# Side-chain changes in an antibody against a Microbulbifer cupin

The target is a cupin domain-containing protein from Microbulbifer.

Target sequence: MSKHHIMFEHESASTIETVDAPDFTSHENMSGWKARAVEDAGIFMFQFEIDPGAVEYPIHTSDEAWLAYVVSGHGTLYAGDAGENRTEGITYGAGDFITFKPNTPHGWVNGDDKSLILLAKVSHSV

Starting antibody Fv, numbered sequentially along each chain: VH: EVQLVQSGAEVKKPGSSVKVSCKASGYTSNMTLYSWVRQAPGQGLEWMGEIPVILFLTYYAQKFQGRVTITADESTSTAYMELSSLRSEDTAVYYCARSRLFVPEPPYWGQGTLVTVSS VL: NFMLTQPHSVSESPGKTVTISCTRSSGDIGSNPVQWYQQRPGSAPTTVIYRDNKRPSGVPDRFSGSIDSSSNSASLTISGLKTEDEADYYCQSSDSTTGDKVFGGGTKLTVL

Predicted complex (target, then binder):
């Protein structure tokens, strides 16, 4: 069971509160994709768990910057154009960092292993 | 509890467009999923589409593909639904509903927006 | 898309129990979560059951939901009927192949 350990100051000492991490859940339009999120410390942290054979994540654009880290697995990250068409792709694997600058079209195709990808952005968009 | 407040009733001519807004107040989240559902007079509920905001994708019912545009503005916690090429059959109450993607919680509904299409 | 079929209307006396069925035409009813909505005349729908059998906060425990795989259906059961339960009830599920949300045709509950 994954945990969320919260350390905070109380009466001039450290206190630890532990709760279960959120469960991974799915969305019917994203077969093979599961996700969970934690928001704390000014950061929105989002995790994808992606099965082999998961549907492709089509080209899409965020107006926010995201930072991703590939915890495990591998796949292909596609660049896109204004018409949401693929232009080129690169492979990614465990240990890679990926930055999505604002308004940058991109898409994902998982490889033949289960992947775990961590994504984060600043909480409370400006 | 989340409150959803929709824009007011509209009267439109055939061939025009309508844009309905849905503002969420109180508790907000990056995991927000907005859905749009309509109900013609004396008829049942009909799903039009949804925007799972965190995914930055929009899903449309096949019936409305090409005529409906659903968007969201995270800075104002507001979702929008625009329906174009209006016909008399589009006369309905348009509802927004909000849930959170990847969180097991019930959908909450807005008050509805009557759109009347007449010549 | 599949269809969700509900009875057009049901009626029952105060204090009694009613069950509203929701039968899925193709694919397994258990494949996607089923929601139930209550709509009183002139009002927006409200959720009374989500994810097959969960009640939102504030919904009385006399409302319950269930799934029956053998008949490929979902059911909303309302016990201890009150006149305030008189409303239209809609079931809803999802089609995983198209991503569409599918509503049943609705059931008018009359409490006599």
């Amino acid at each position: 069971m994954s945990k969320h350990h919260i350390m905070f100051e109380h009466e001039s000492a450290s206190t630890i509160e532990t709760v279960d991490a959120p469960d991974f859940t799915s969305h019917e339009n994203m077969s093979g994709w599961k996700a969970r999120a934690v928001e704390d410390a000014g950061i929105f942290m989002f995790q994808f768990e992606i099965d082999p054979g998961a549907v492709e994540y089509p080209i899409h654009t965020s107006d926010e910057a995201w930072l991703a880290y590939v915890v495990s697995g591998h796949g292909t990250l596609y660049a896109g154009d204004a018409g949401e068409n693929r232009t080129e792709g690169i492979t990614y694997g465990a240990g890679d960092f990926i930055t999505f600058k604002p308004n940058t079209p991109h898409g994902w195709v998982n490889g033949d292993d289960k992947s775990l990808i961590l994504l984060a952005k600043v909480s409370h968009s400006v | 509890e989340v409150q959803l407040v929709q824009s007011g009733a509209e009267v439109k001519k055939p061939g025009s467009s309508v844009k309905v807004s849905c503002k969420a107040s109180g508790y907000t989240s990056n995991m927000t999923l907005y859905s749009w559902v309509r109900q013609a007079p004396g008829q049942g509920l009909e799903w039009m589409g949804e925007i799972p905001v965190i995914l930055f994708l929009t899903y449309y019912a096949q019936k409305f593909q090409g005529r409906v545009t659903i968007t969201a503005d995270e800075s104002t916690s507001t979702a929008y639904m625009e329906l174009s090429s209006l016909r008399s059959e589009d006369t309905a109450v348009y509802y927004c509903a909000r849930s959170r993607l990847f969180v097991p919680e019930p959908p909450y509904w807005g008050q509805g927006t009557l759109v009347t299409v007449s010549s | 898309n599949f269809m969700l079929t509900q009875p057009h209307s049901v009626s029952e006396s105060p204090g009694k129990t009613v069950t509203i069925s929701c039968t899925r035409s193709s694919g397994d009813i258990g494949s996607n979560p089923v929601q139930w909505y209550q709509q009183r005349p002139g009002s927006a729908p409200t959720t009374v059951i989500y994810r097959d059998n969960k009640r939102p906060s504030g919904v009385p425990d006399r409302f319950s939901g269930s799934i029956d795989s053998s008949s490929n259906s979902a059911s909303l059961t309302i016990s201890g009927l009150k006149t305030e339960d008189e409303a239209d009830y809609y079931c809803q599920s999802s089609d995983s192949t198209t991503g569409d949300k599918v509503f049943g045709g609705g059931t008018k509950l009359t409490v006599l």

All structures and all shifts in binding described here are computed predictions, and none has been checked by experiment.

1. Heavy-chain N30R lowers predicted affinity relative to the starting design, which remains the reference for comparison. In CDR-H1, N30 hydrogen-bonds to target E39 and K121 and rests against target F44. With arginine, the model cannot place the antibody reliably, so the new contacts are unknown. One possibility is that a long, positively charged side chain sits poorly beside target K121, even with a glutamate nearby.

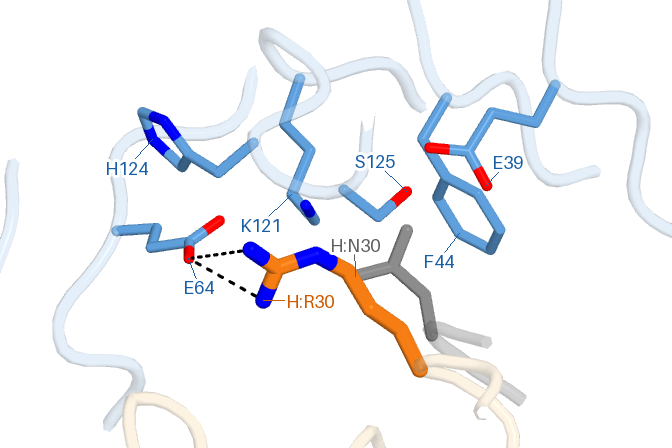
Heavy-chain N30R with target E39, F44 and K121, showing the old side chain in gray, the new one in orange and target residues in blue. Here and below, any dashes link polar atoms that lie close in one sampled model; the description keeps to bonds found in a majority of the models.

2. Light-chain S94H outperforms the starting design in silico and becomes the reference. The CDR-L3 serine hydrogen-bonds to target E28. Histidine still lies against E28 but forms its hydrogen bond with target N29, suggesting that the larger polar ring engages more of this loop. Elsewhere, heavy-chain L33 and P104 gain contact with target H27 and T25, respectively, and heavy-chain E74 is no longer close to the like-charged target E64. These shifts may contribute too.

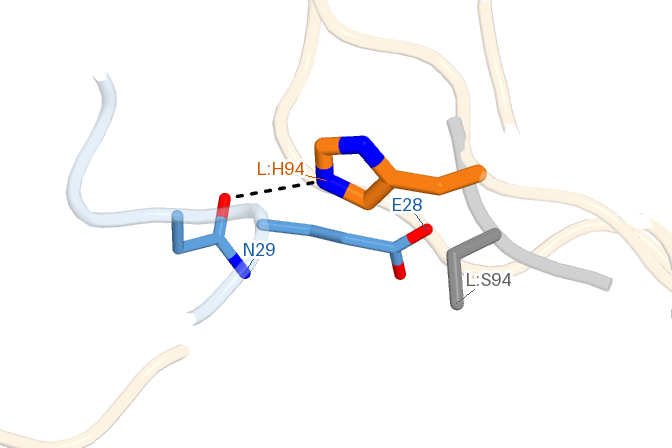
Light-chain S94H with target E28 and N29.

3. Heavy-chain S29G leaves predicted affinity about the same, and the reference keeps its serine. Neither residue at this CDR-H1 position makes a lasting contact with the target, which probably explains why removing the side chain matters little. Heavy-chain M31 loses touch with target A37, as does heavy-chain P104 with target T25, at no evident cost.

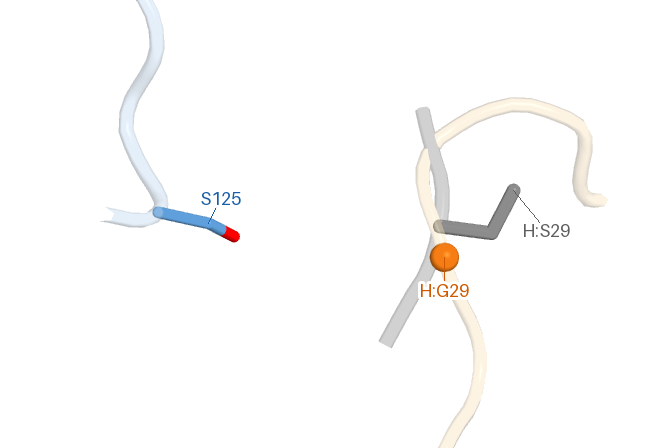
Heavy-chain S29G with target S125.

4. For heavy-chain L55Y, the predicted effect is negative, so leucine stays. This CDR-H2 residue nestles against the rings of target F48 and Y57, while its backbone hydrogen-bonds to Y57. The tyrosine variant yields no dependable bound structure. A space that suits a branched aliphatic side chain may not accommodate a longer, rigid ring with a polar tip.

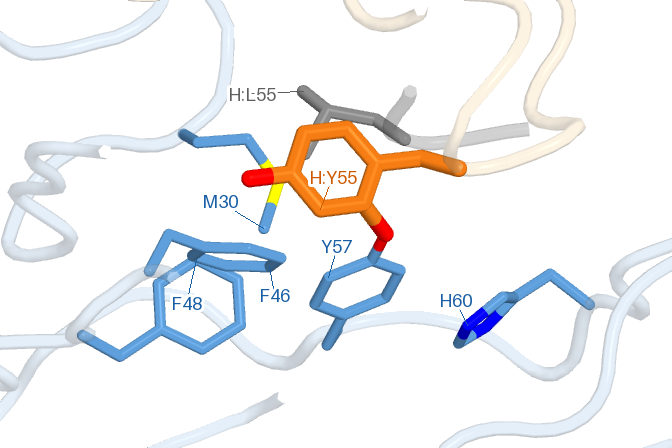
Heavy-chain L55Y with target F46, F48, Y57 and H60.

5. Heavy-chain N30Y performs on a par with the reference in silico and is not carried forward. Tyrosine gives up the asparagine's hydrogen bonds to target E39 and K121 and instead lies across target A37, E39 and F44. The broader packing plausibly offsets the lost polar contacts. Because a large ring is tolerated here, size alone is unlikely to explain the result with arginine.

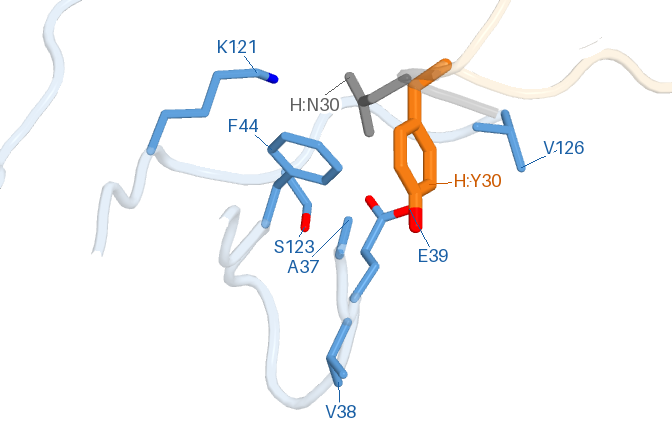
Heavy-chain N30Y with target A37, E39, F44 and K121.

6. With heavy-chain F102Y, the predicted effect is neutral, and phenylalanine is retained. Both CDR-H3 rings contact target T25, S26 and H27 in a loop and A35 and F46 in the strands, and both residues make a backbone hydrogen bond to T25. The shared ring appears to do the work, since the added hydroxyl finds no hydrogen-bond partner on the target.

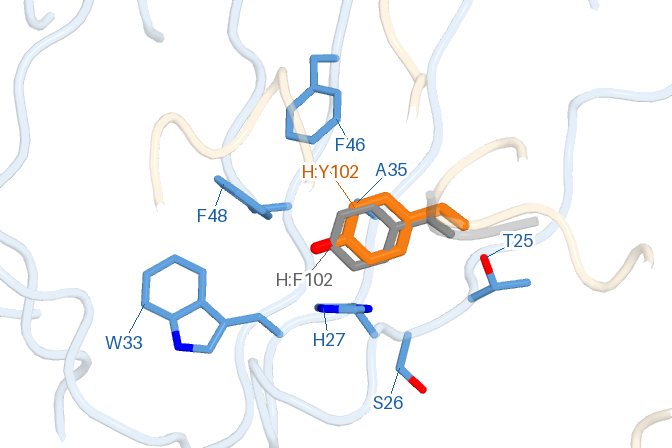
Heavy-chain F102Y with target T25, S26, H27, A35 and F46.

7. Heavy-chain S29L/F56N underperforms in silico, and neither change is kept. In the reference, heavy-chain S29 has no stable target partner, while F56 in CDR-H2 covers target H60, T61 and S62. The variant's placement is too uncertain to read contacts from. It adds hydrophobic bulk at one site and replaces a ring with a small amide at the other, and either change, or their combination, could be responsible.

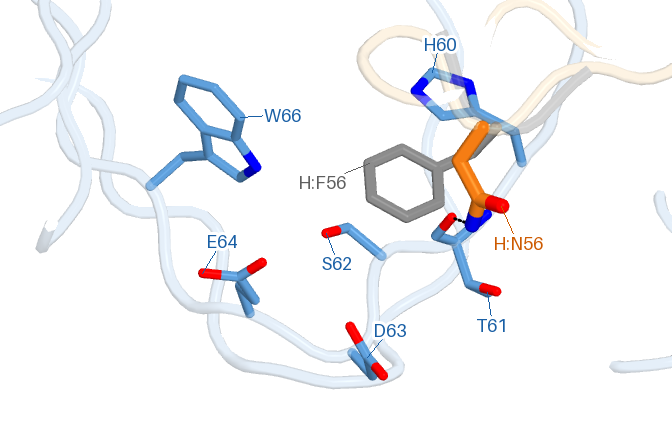
Heavy-chain F56N with target H60, T61 and S62.

8. Light-chain G99Y causes a large decrease in predicted affinity, so the reference stands. The CDR-L3 glycine hydrogen-bonds through its backbone to target N29, whereas the tyrosine variant has no trustworthy modelled arrangement. Glycine allows close approach and backbone angles that other residues disfavor. A bulky ring may therefore crowd the target loop or distort the antibody's own turn.

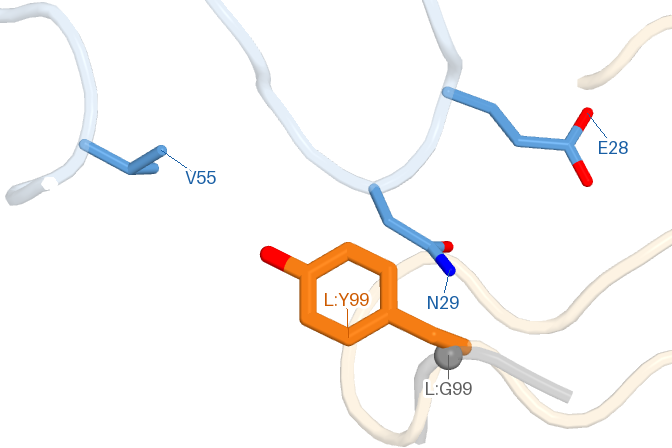
Light-chain G99Y with target E28, N29 and V55.

9. Heavy-chain Y59W roughly matches the reference in silico and is set aside. The CDR-H2 tyrosine leans on target N29, and tryptophan extends that contact to target H27 and M30. However, heavy-chain E50 loses its hydrogen bond to target N29, heavy-chain L33 and L55 part from target H27 and F48, and heavy-chain E74 again approaches target E64. The local gain and the losses elsewhere seem to cancel.

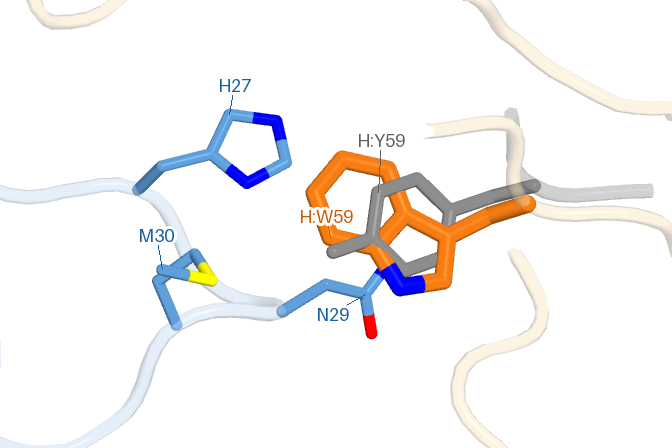
Heavy-chain Y59W with target H27, N29 and M30.

10. With heavy-chain Y59N, predicted affinity decreases, and tyrosine stays. The change removes the ring that lies against target N29, and the model offers no reliable picture of what replaces that contact. Since tyrosine and tryptophan fare alike and asparagine falls behind, this position probably needs a broad aromatic face more than a small polar group.

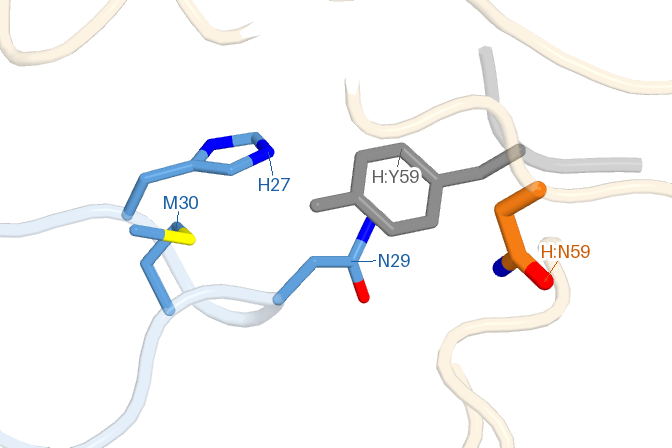
Heavy-chain Y59N with target H27, N29 and M30.

11. Light-chain K101Y brings a large increase in predicted affinity and joins light-chain S94H in the reference. The CDR-L3 lysine forms a salt bridge with target E28, while tyrosine only brushes target H27, E28 and N29. Light-chain H94 also gains packing against N29. These modest contacts do not explain so large a gain. The salt bridge may be worth little once the cost of stripping water from its charges is paid, or tyrosine may help support the antibody loop.

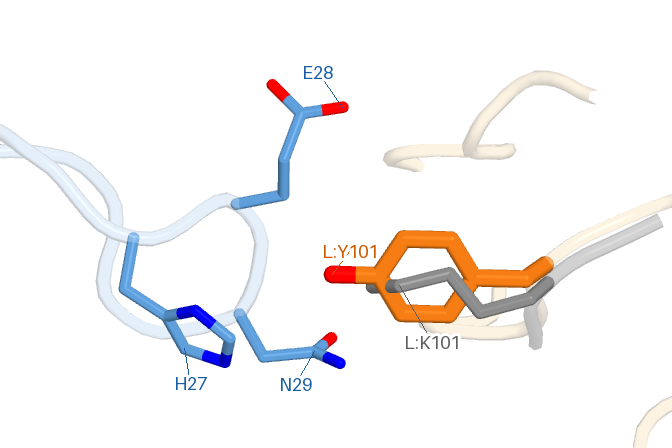
Light-chain K101Y with target H27, E28 and N29.

12. Heavy-chain F102I has a negative predicted effect and is dropped. Phenylalanine spans target T25, S26, H27, A35 and F46, but isoleucine makes only glancing contact with T25, A35 and R36, and the backbone hydrogen bond to T25 disappears. A new hydrogen bond from light-chain Y101 to target E28 does not make up the difference. Given that tyrosine is tolerated at heavy-chain 102, the site seems to need the reach and flat shape of a ring, beyond simple hydrophobicity.

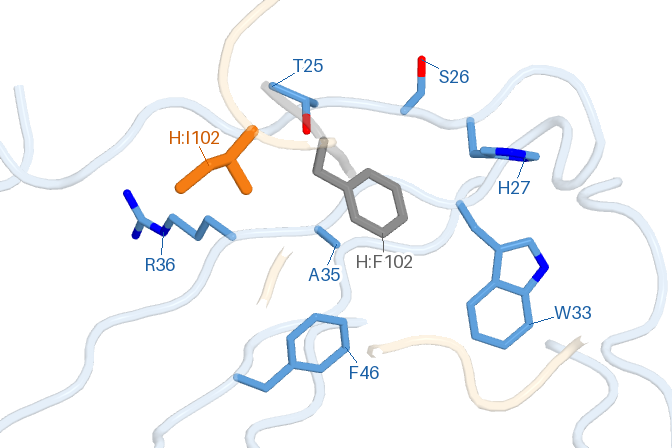
Heavy-chain F102I with target T25, H27, A35, R36 and F46.

13. Heavy-chain L55D underperforms by a wide margin in silico, leaving the reference unchanged. Aspartate hydrogen-bonds to target Y57 and contacts Y57 and H60, but lacks the leucine's contact with target F48. Its heavy-chain neighbors I54 and F56 also lose contact with target F44 and H60, although heavy-chain L57 and F102 gain contacts. Placing a charge against this aromatic patch is probably costly. Together with L55Y, the result suggests that both nonpolar character and shape matter here.

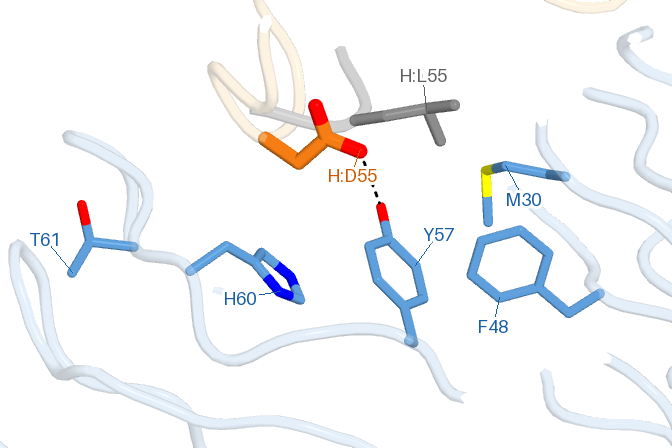
Heavy-chain L55D with target F48, Y57 and H60.

14. The predicted effect of heavy-chain F56G/P104D is positive, and both changes enter the reference. In CDR-H2, the ring covering target H60, T61 and S62 gives way to a glycine that just grazes Y57, H60 and T61. In CDR-H3, proline touches target T25, whereas aspartate has no persistent partner. Contact is lost at both sites, so the interface does not account for the improvement. Altered loop flexibility might, but neither change can be credited separately.

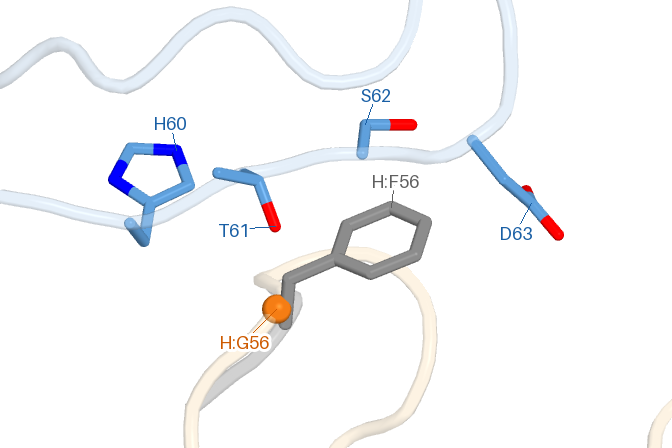
Heavy-chain F56G with target H60, T61 and S62.

15. Heavy-chain L101V increases predicted affinity and is carried into the reference. Both leucine and valine sit against target H27. The visible difference lies further along CDR-H3, where heavy-chain V103 gains a backbone hydrogen bond to target T25. The shorter, beta-branched valine may favor a loop shape that allows this bond while preserving its own contact.

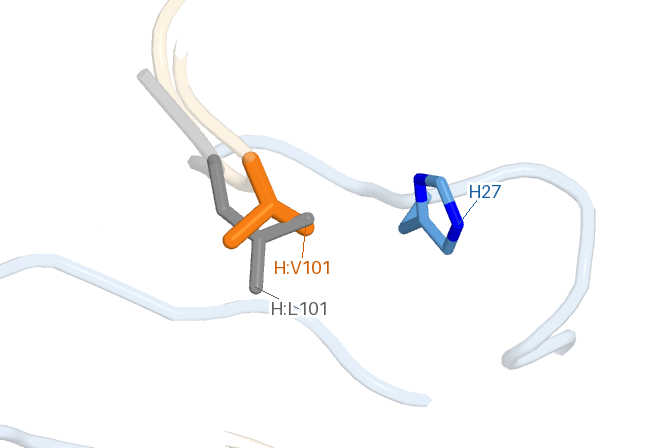
Heavy-chain L101V with target H27.

The best design overall is variant 15, which combines heavy-chain F56G/L101V/P104D with light-chain S94H/K101Y. It far outperforms the starting antibody in silico, and its interface is modelled with confidence.

Final sequence: VH: EVQLVQSGAEVKKPGSSVKVSCKASGYTSNMTLYSWVRQAPGQGLEWMGEIPVILGLTYYAQKFQGRVTITADESTSTAYMELSSLRSEDTAVYYCARSRVFVDEPPYWGQGTLVTVSS VL: NFMLTQPHSVSESPGKTVTISCTRSSGDIGSNPVQWYQQRPGSAPTTVIYRDNKRPSGVPDRFSGSIDSSSNSASLTISGLKTEDEADYYCQSHDSTTGDYVFGGGTKLTVL

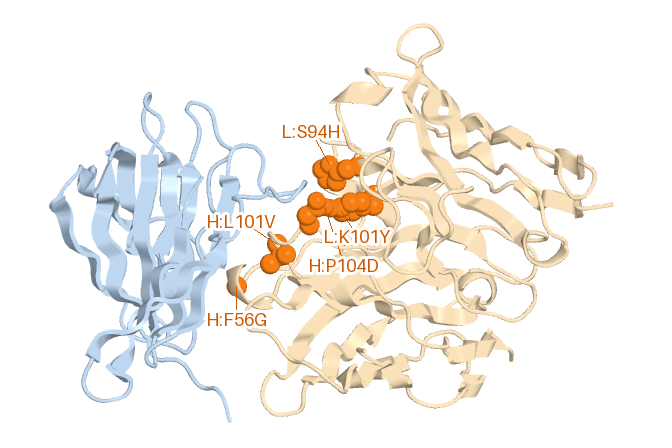
The whole final complex, with the target in pale blue, the antibody in pale orange and the side chains that differ from the start as orange spheres.

Against this target, the predictions favor well-fitted nonpolar side chains over the aromatic surface formed by target F44, F46, F48, Y57 and W66. Heavy-chain M31, I54, L55, L57 and F102 supply them. Heavy-chain 55 does best with leucine among the residues tried, and heavy-chain 102 with a phenylalanine or tyrosine ring that bridges loop and strands. At the edge of this surface, near target E39 and K121, heavy-chain 30 accepts either a hydrogen-bonding asparagine or a tyrosine.

The target loop from T25 to N29 calls for a mixture of packing and hydrogen bonds. Here the models prefer histidine at light-chain 94, glycine at light-chain 99, tyrosine at light-chain 101, valine at heavy-chain 101 and an aromatic ring at heavy-chain 59. Heavy-chain E50 and the CDR-H3 backbone add further hydrogen bonds. Neither a salt bridge to target E28 nor a ring at heavy-chain 56 is needed for the best predicted affinity.

The predictions argue most strongly against aspartate at heavy-chain 55 and a bulky ring at light-chain 99. In the heavy chain, they also disfavor arginine at 30, tyrosine at 55 and the loss of the rings at 59 and 102.